# Designing a minibinder against a bacterial M48 metallopeptidase

Our starting design is a helical minibinder of 89 residues, modelled against a bacterial metallopeptidase of the M48 family.

Target sequence: MRARKSLLKPEIIRSSRKTLGLEVTPEGMIRIRAPYGVSEDVILRFFESKSAWIQKSLAKVRARQEQLKEEEAQYGKLTEAELKVLKMQAEEVFPARAAFYAGKMGISYGRITIRRQKTRWGSCSQRGNLNFNCLLMMAPPGVVDYVVVHELCHRIEMNHSPRFWKLVGEVYPNYDRWKRWLKENGGRLMRMAEEKI

Starting design: MDVEDIKEIIKVAKEDEDEDLYDKMLKILKKYKKGSMSLSEVKKAKKEVKSIIGDGMWPEPILEKIEKVLESLKEYEEENGEFSEEEEQ

The two are predicted to dock like this:
């Protein structure tokens, strides 16, 4: 037994499950989910048998944490004044782009509201009211147009069916580039908008 | 089964006034709180969560939480199921 044993000790959570489960949390904690009837000796052997996977997983968590620190150093956090500017810009840009694409599509829509949501880049209600996230003012214009087209397509296809995505592609060819951009960069935009302590 | 991920999504959806996400996740939470889910109910819940994931323009932080719900459902199914439909061709 070594003096540092507690530094590597997993959090053990017992439940009515049938199997052992292993995870490493984003905070770097090791968690083992175990059946009630499994002894600590079996859990320990399971833990030790997964040592390589655990070390690789911990390395990934540390790399992610360093990436986020570098991101914050490079981009910082938005001030309230900067957020207000993004809102004002969005209030001009989104209605103009919505009118442009709706005209091309031959459709109508209702009220546009500019939001700062954590759950959505945009949305379309059943009544045709549109919401757009002001943080998209920090994204390339192609992303803005992609989100506008996406929400306007809900005026024709309410569900995210294959038919919906075919329609998006017909209205806005190459939309995958901008969908990918949001996947790769959208988290950063959200983190820049998080409030300071 | 840990429902804290579902509860966290519901909290954020309520704060954002995202009624669609709120309602969909609340429905799933209510199934969990019954205490047990049949294999059929688990498969339906998985399908519902996959549909939510597949069509949304979800910011990465909320998407990660929704994906964790899907993984929890897959784990629940594996723990409590004896057969799957892939045995039938």
């Amino acid at each position: 037994m070594r003096a540092r044993k507690s530094l590597l000790k997993p959090e053990i959570i017992r439940s009515s499950r049938k199997t052992l489960g292993l995870e490493v949390t984003p905070e770097g904690m090791i968690r083992i989910r175990a059946p009630y009837g499994v002894s600590e000796d079996v859990i320990l052997r399971f833990f030790e048998s997964k040592s390589a996977w655990i070390q690789k997983s911990l390395a990934k968590v540390r790399a992610r944490q360093e990436q986020l620190k570098e991101e914050e150093a490079q981009y910082g956090k938005l001030t309230e004044a900067e957020l207000k500017v993004l809102k004002m810009q969005a209030e001009e840009v989104f209605p103009a782009r919505a009118a442009f694409y709706a005209g091309k599509m031959g459709i109508s829509y209702g009220r546009i509201t500019i939001r700062r949501q954590k759950t959505r880049w945009g949305s379309c209600s059943q009544r045709g009211n549109l919401n757009f996230n002001c943080l998209l003012m920090m994204a390339p214009p192609g992303v803005v147009d992609y989100v506008v087209v996406h929400e306007l397509c809900h005026r024709i296809e309410m569900n995210h069916s294959p038919r919906f995505w075919k329609l998006v592609g017909e209205v806005y060819p190459n939309y995958d580039r901008w969908k990918r951009w949001l996947k790769e960069n959208g988290g950063r935009l959200m983190r820049m908008a998080e409030e300071k302590i | 089964m840990d429902v804290e991920d579902i509860k966290e999504i519901i909290k954020v959806a309520k704060e954002d006034e995202d009624e669609d996400l709120y309602d969909k996740m609340l429905k799933i939470l209510k199934k969990y709180k019954k205490g047990s889910m049949s294999l059929s109910e688990v498969k339906k819940a998985k399908k519902e969560v996959k549909s939510i994931i597949g069509d949304g323009m979800w910011p990465e932080p909320i998407l990660e939480k929704i994906e964790k719900v899907l993984e929890s459902l897959k784990e629940y199914e594996e723990e409590n199921g004896e057969f799957s439909e892939e045995e039938e061709q």

The binder gathers around a target loop running from R116 to W121. Its V12, L21, W58, P59 and I62 rest against target T119, while D16 and D18 hydrogen-bond to that residue and nearby acidic side chains pair with target arginines. To one side, binder M57 lies against target W121, Y146, V147 and H150.

All structures and binding effects here are computed estimates that only experiments could confirm. Each design is compared with the parent sequence, meaning the best one so far.

## D16I

Binder D16, in the first helix, lies along target Q117, K118 and T119. It hydrogen-bonds to K118 and T119, and through its own backbone to R115 and Q117. If D16I were built, would it beat the parent sequence at binding?

Probably not; it is predicted to fall far short, and we discard it. No reliable bound arrangement emerges. Isoleucine's side chain cannot accept hydrogen bonds, so the likely cause is the loss of a polar anchor.

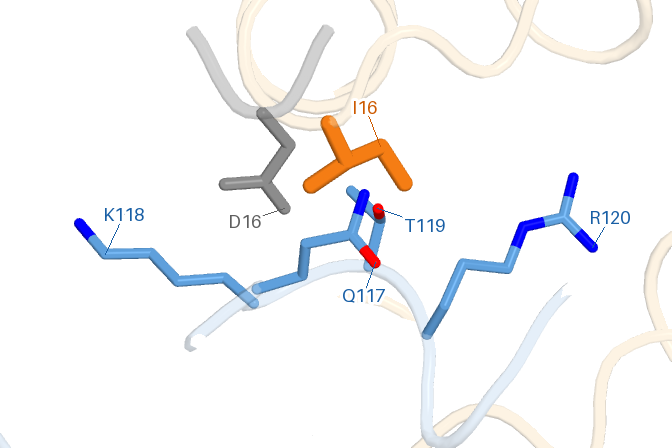
D16I, overlaid on the parent pose beside target Q117 to R120, with the old side chain gray, the new one orange and target residues blue. Each close-up shows one of several predicted models, with close polar atoms joined by dashes; the text goes by what most predictions agree on, which may be fewer bonds.

## P59L and E60D

In the loop before the binder's fourth helix, P59 nestles against target T119, R120, W121 and M190, and E60 forms a salt bridge with target R64. Do P59L and E60D leave binding better or worse?

Worse, by prediction, so neither stays. L59 adds contact with target K118 and a backbone hydrogen bond to T119, while D60 trades R64 for G187. The binder's salt bridges to target R17 also disappear. Proline's rigidity or glutamate's reach may matter, but we cannot separate them.

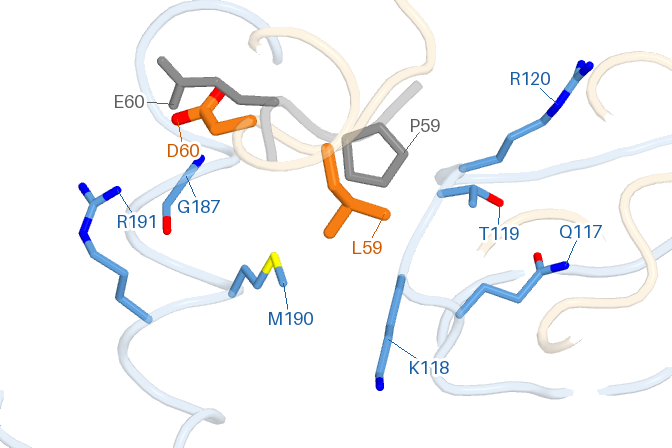
P59L and E60D with target Q117 to R120, G187, M190 and R191.

## V12T and D16F

Binder V12 touches target K118 and T119, one helical turn from D16 and its hydrogen bonds to the same loop. Do V12T and D16F weaken or strengthen the grip?

They are predicted to weaken it greatly and are dropped. Again, no convincing complex forms. Phenylalanine, like isoleucine, cannot supply aspartate's hydrogen bonds, which could account for the result, though V12T may contribute.

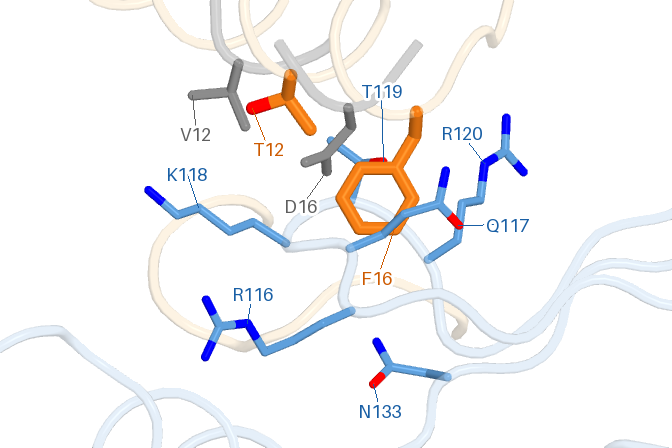
V12T and D16F, overlaid on the parent pose near target R116 to R120 and N133.

## D20A

D20, in the binder's second helix, forms a salt bridge with target R120. Would an alanine here outperform the parent sequence?

Probably not; predicted binding falls, and D20 stays. A20 only grazes R120. The missing charge pair is the likely cost, even though binder D18 also pairs with that arginine in the parent.

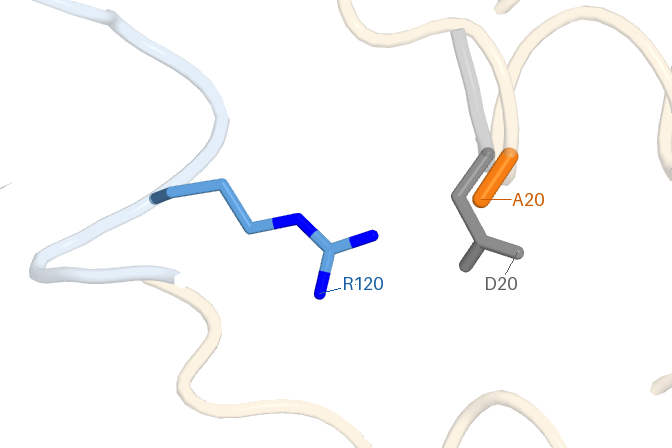
D20A beside target R120.

## L63W

Binder L63, in the fourth helix, makes no lasting contact with the target. Is binding better or worse with L63W?

Worse in the model, so we keep leucine. Tryptophan reaches target K183, but binder E75 loses its salt bridge to target R17. Perhaps the bulky ring shifts the helix, costing more than the new contact repays.

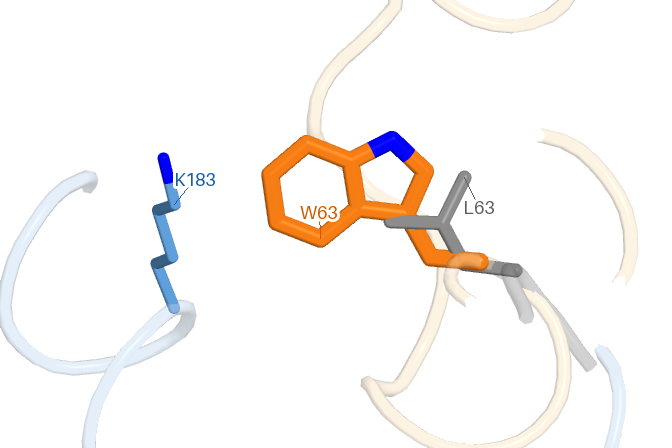
L63W beside target K183.

## S51D and G54S

In the binder's third helix, S51 has no regular partner on the target, and G54 just brushes target W165. Do S51D and G54S loosen or tighten the hold?

They tighten the predicted hold, and this design becomes the parent sequence. D51 still has no regular partner, and S54 only skims target H160, so the contacts do not explain the gain. Replacing glycine may steady the helix, but neither mutation can take the credit alone.

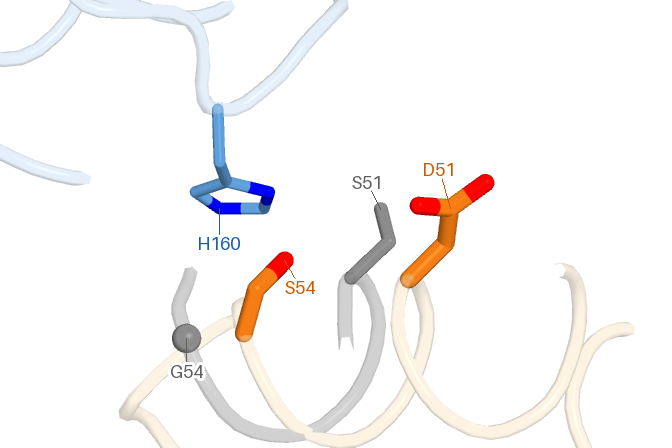
S51D and G54S near target H160.

## I62M

Binder I62, in the fourth helix, leans against target T119. Suppose we made I62M: would it bind better than the new parent?

Probably not; the two are predicted to be even, and I62 stays. Methionine keeps the T119 contact, although binder D16 loses its backbone hydrogen bond to target R115. Another sizeable nonpolar side chain apparently serves here.

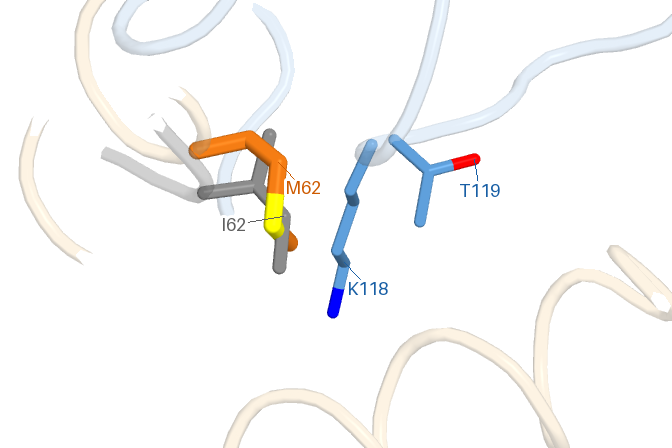
I62M beside target K118 and T119.

## E17Y and E79Y

Binder E17, in the first loop, pairs with target R115. E79, in the fourth helix, now touches target R17 and hydrogen-bonds through its backbone to target K18. Do E17Y and E79Y leave binding better or worse?

The prediction is worse, and both are set aside. Y17 loses hold of the target, while Y79 rests against target K18. The links from binder D16 to R115 and from E75 to target R17 also go. Removing negative charge beside basic residues is a plausible cause, though either mutation could be responsible.

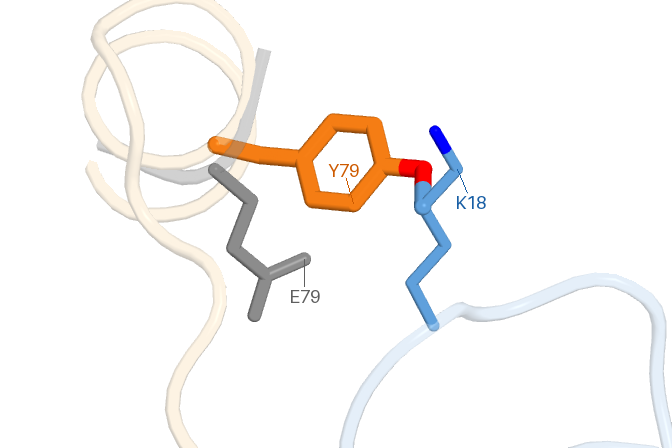
E79Y beside target K18, with the parent binder overlaid on the new pose.

## I6V

I6, in the binder's first helix, does not engage the target. Does I6V weaken or strengthen the grip?

Neither; the computed grip is essentially unchanged, and we keep I6. Valine also stays clear of the target, which probably explains the tolerance. Binder D55 loses a hydrogen bond to target H160 without evident cost.

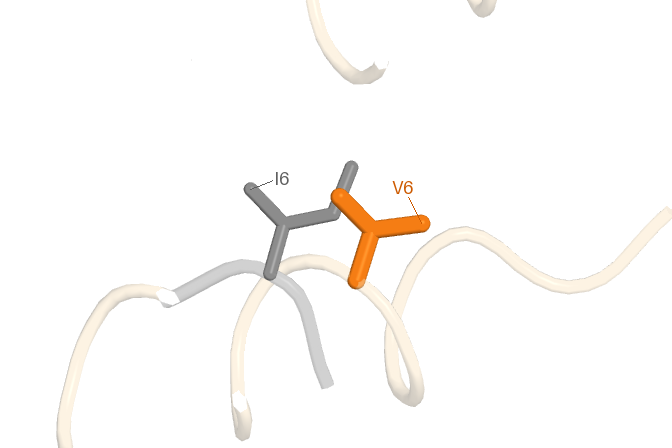
I6V, with no target residue near enough to draw.

## I62T

We return to binder I62 and its contact with target T119. Would I62T beat the parent sequence?

Probably not; it is expected to bind less well and is rejected. Threonine still touches T119 and adds a hydrogen bond to the target K118 backbone, while binder E60 regains R64. However, binder V12 loses K118, W58 loses T119, and D16 loses R115. Since methionine was tolerated, this position seems to need nonpolar bulk more than another hydrogen bond.

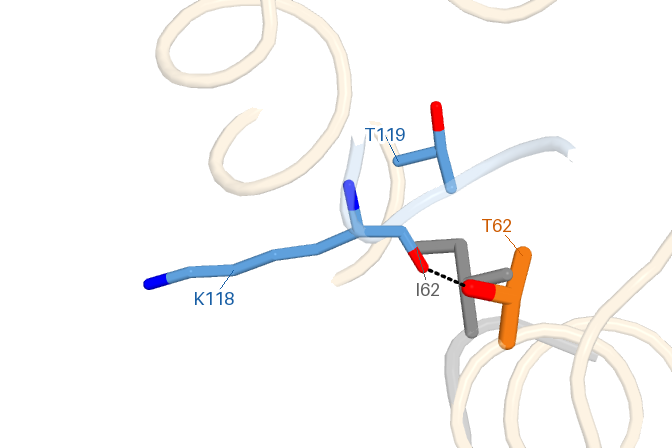
I62T beside target K118 and T119.

## E79D

Binder E79 touches target R17 and makes a backbone hydrogen bond to target K18. Is binding better or worse with the shorter aspartate?

Neither; predicted binding looks about equal, so E79 remains. D79 forms a salt bridge with target R17 and a hydrogen bond to T19, giving up the K18 bond. Either acid seems to suit this basic edge.

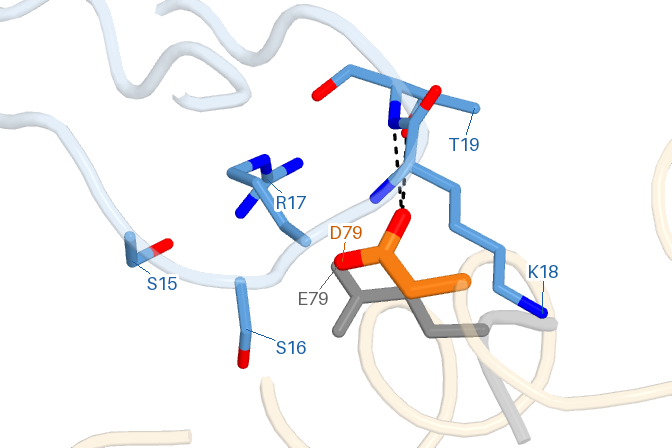
E79D beside target S15 to T19.

## K31I and Y32M

Binder K31 and Y32, in the second helix, have no persistent target contacts. Do K31I and Y32M loosen or tighten the hold?

Neither, in the prediction, and the parent sequence stands. Binder E79 loses its bond to target K18, but both new side chains remain off the interface, probably why so little changes.

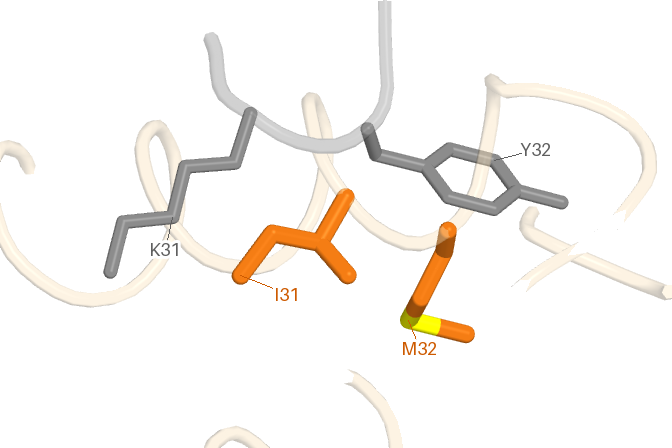
K31I and Y32M, with no target residue close enough to show.

## D55F

D55, in the binder's third helix, touches and hydrogen-bonds to target H160. If we built D55F, would it outbind the parent?

Probably not; it falls short in the model, and D55 stays. Phenylalanine contacts target N159 and H160, bonding to H160 through its backbone. Elsewhere, binder W58, E75 and E79 each lose an interaction. This histidine-rich patch may prefer a small acid, or the ring may nudge the binder out of place.

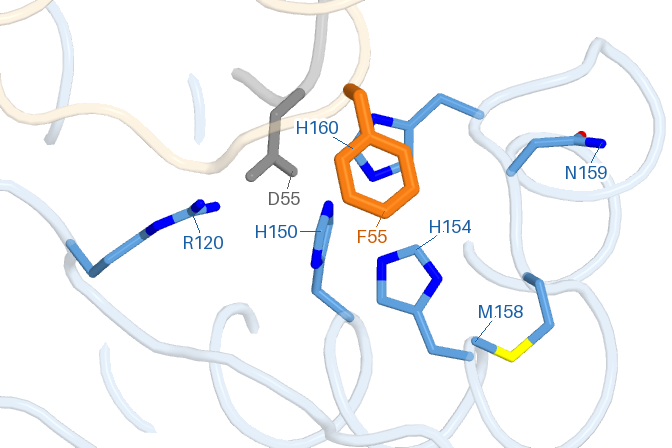
D55F among target R120, H150, H154, M158, N159 and H160.

## W58T

Binder W58, in the loop after the third helix, lies against target T119 and R120. Does W58T leave binding better or worse?

Better, by prediction, and it joins the parent sequence. T58 makes only glancing contact with T119. Yet binder D51 now touches and hydrogen-bonds to target H160, and the S54 backbone bonds to target K179, while E75 and E79 lose their bonds to target R17 and K18. Removing the large ring may let the third helix settle more closely.

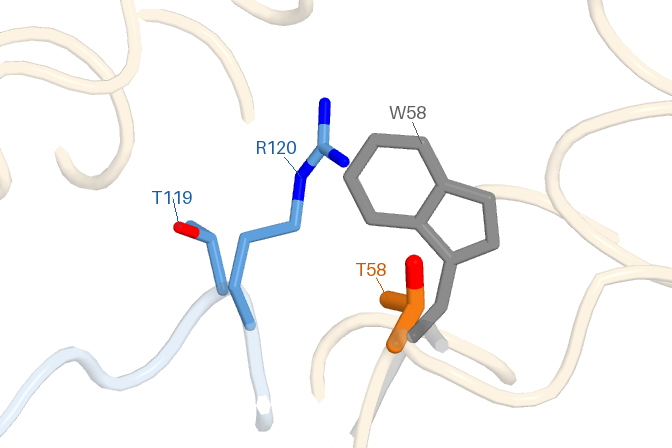
W58T beside target T119 and R120.

## D20E

Binder D20 still pairs with target R120. Does the longer glutamate weaken or strengthen the grip?

Neither; the predicted grip is about the same, and D20 is retained. E20 preserves the salt bridge. Taken with D20A, this suggests that charge matters here more than length.

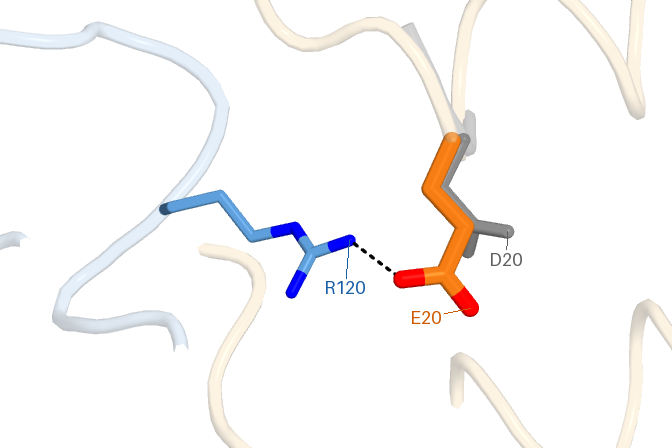
D20E beside target R120.

## What this target wants

The best design carries S51D, G54S and W58T, and is predicted to bind far better than the start, with a confidently modelled interface.

Final design: MDVEDIKEIIKVAKEDEDEDLYDKMLKILKKYKKGSMSLSEVKKAKKEVKDIISDGMTPEPILEKIEKVLESLKEYEEENGEFSEEEEQ

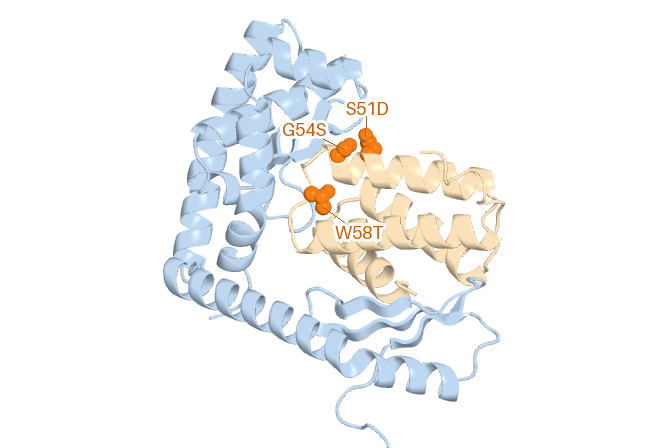
The final complex, with the target pale blue, the binder pale orange and side chains changed from the start as orange spheres.

The predictions favor a binder that wraps the target loop around T119 with both polar and nonpolar groups. Keep aspartate at binder position 16, where hydrophobic replacements accompanied the largest losses. Keep an acid at 20 for target R120, with E17 and D18 also facing arginines. Position 62 favors a sizeable nonpolar side chain. V12, L21, M57 and P59 supply further packing, though none was tested alone.

Near target H160 and K179, the predictions favor D51, S54 and D55, with threonine over tryptophan at 58. Position 79 accepts either acid, and the changes tried at 6, 31 and 32 make little difference.

Avoid stripping acids that face the target's basic residues, or adding the bulky rings tried at 55 and 63. Above all, judge the whole interface: several designs gain a local contact and still lose predicted binding, whereas W58T gives up local contact and comes out ahead.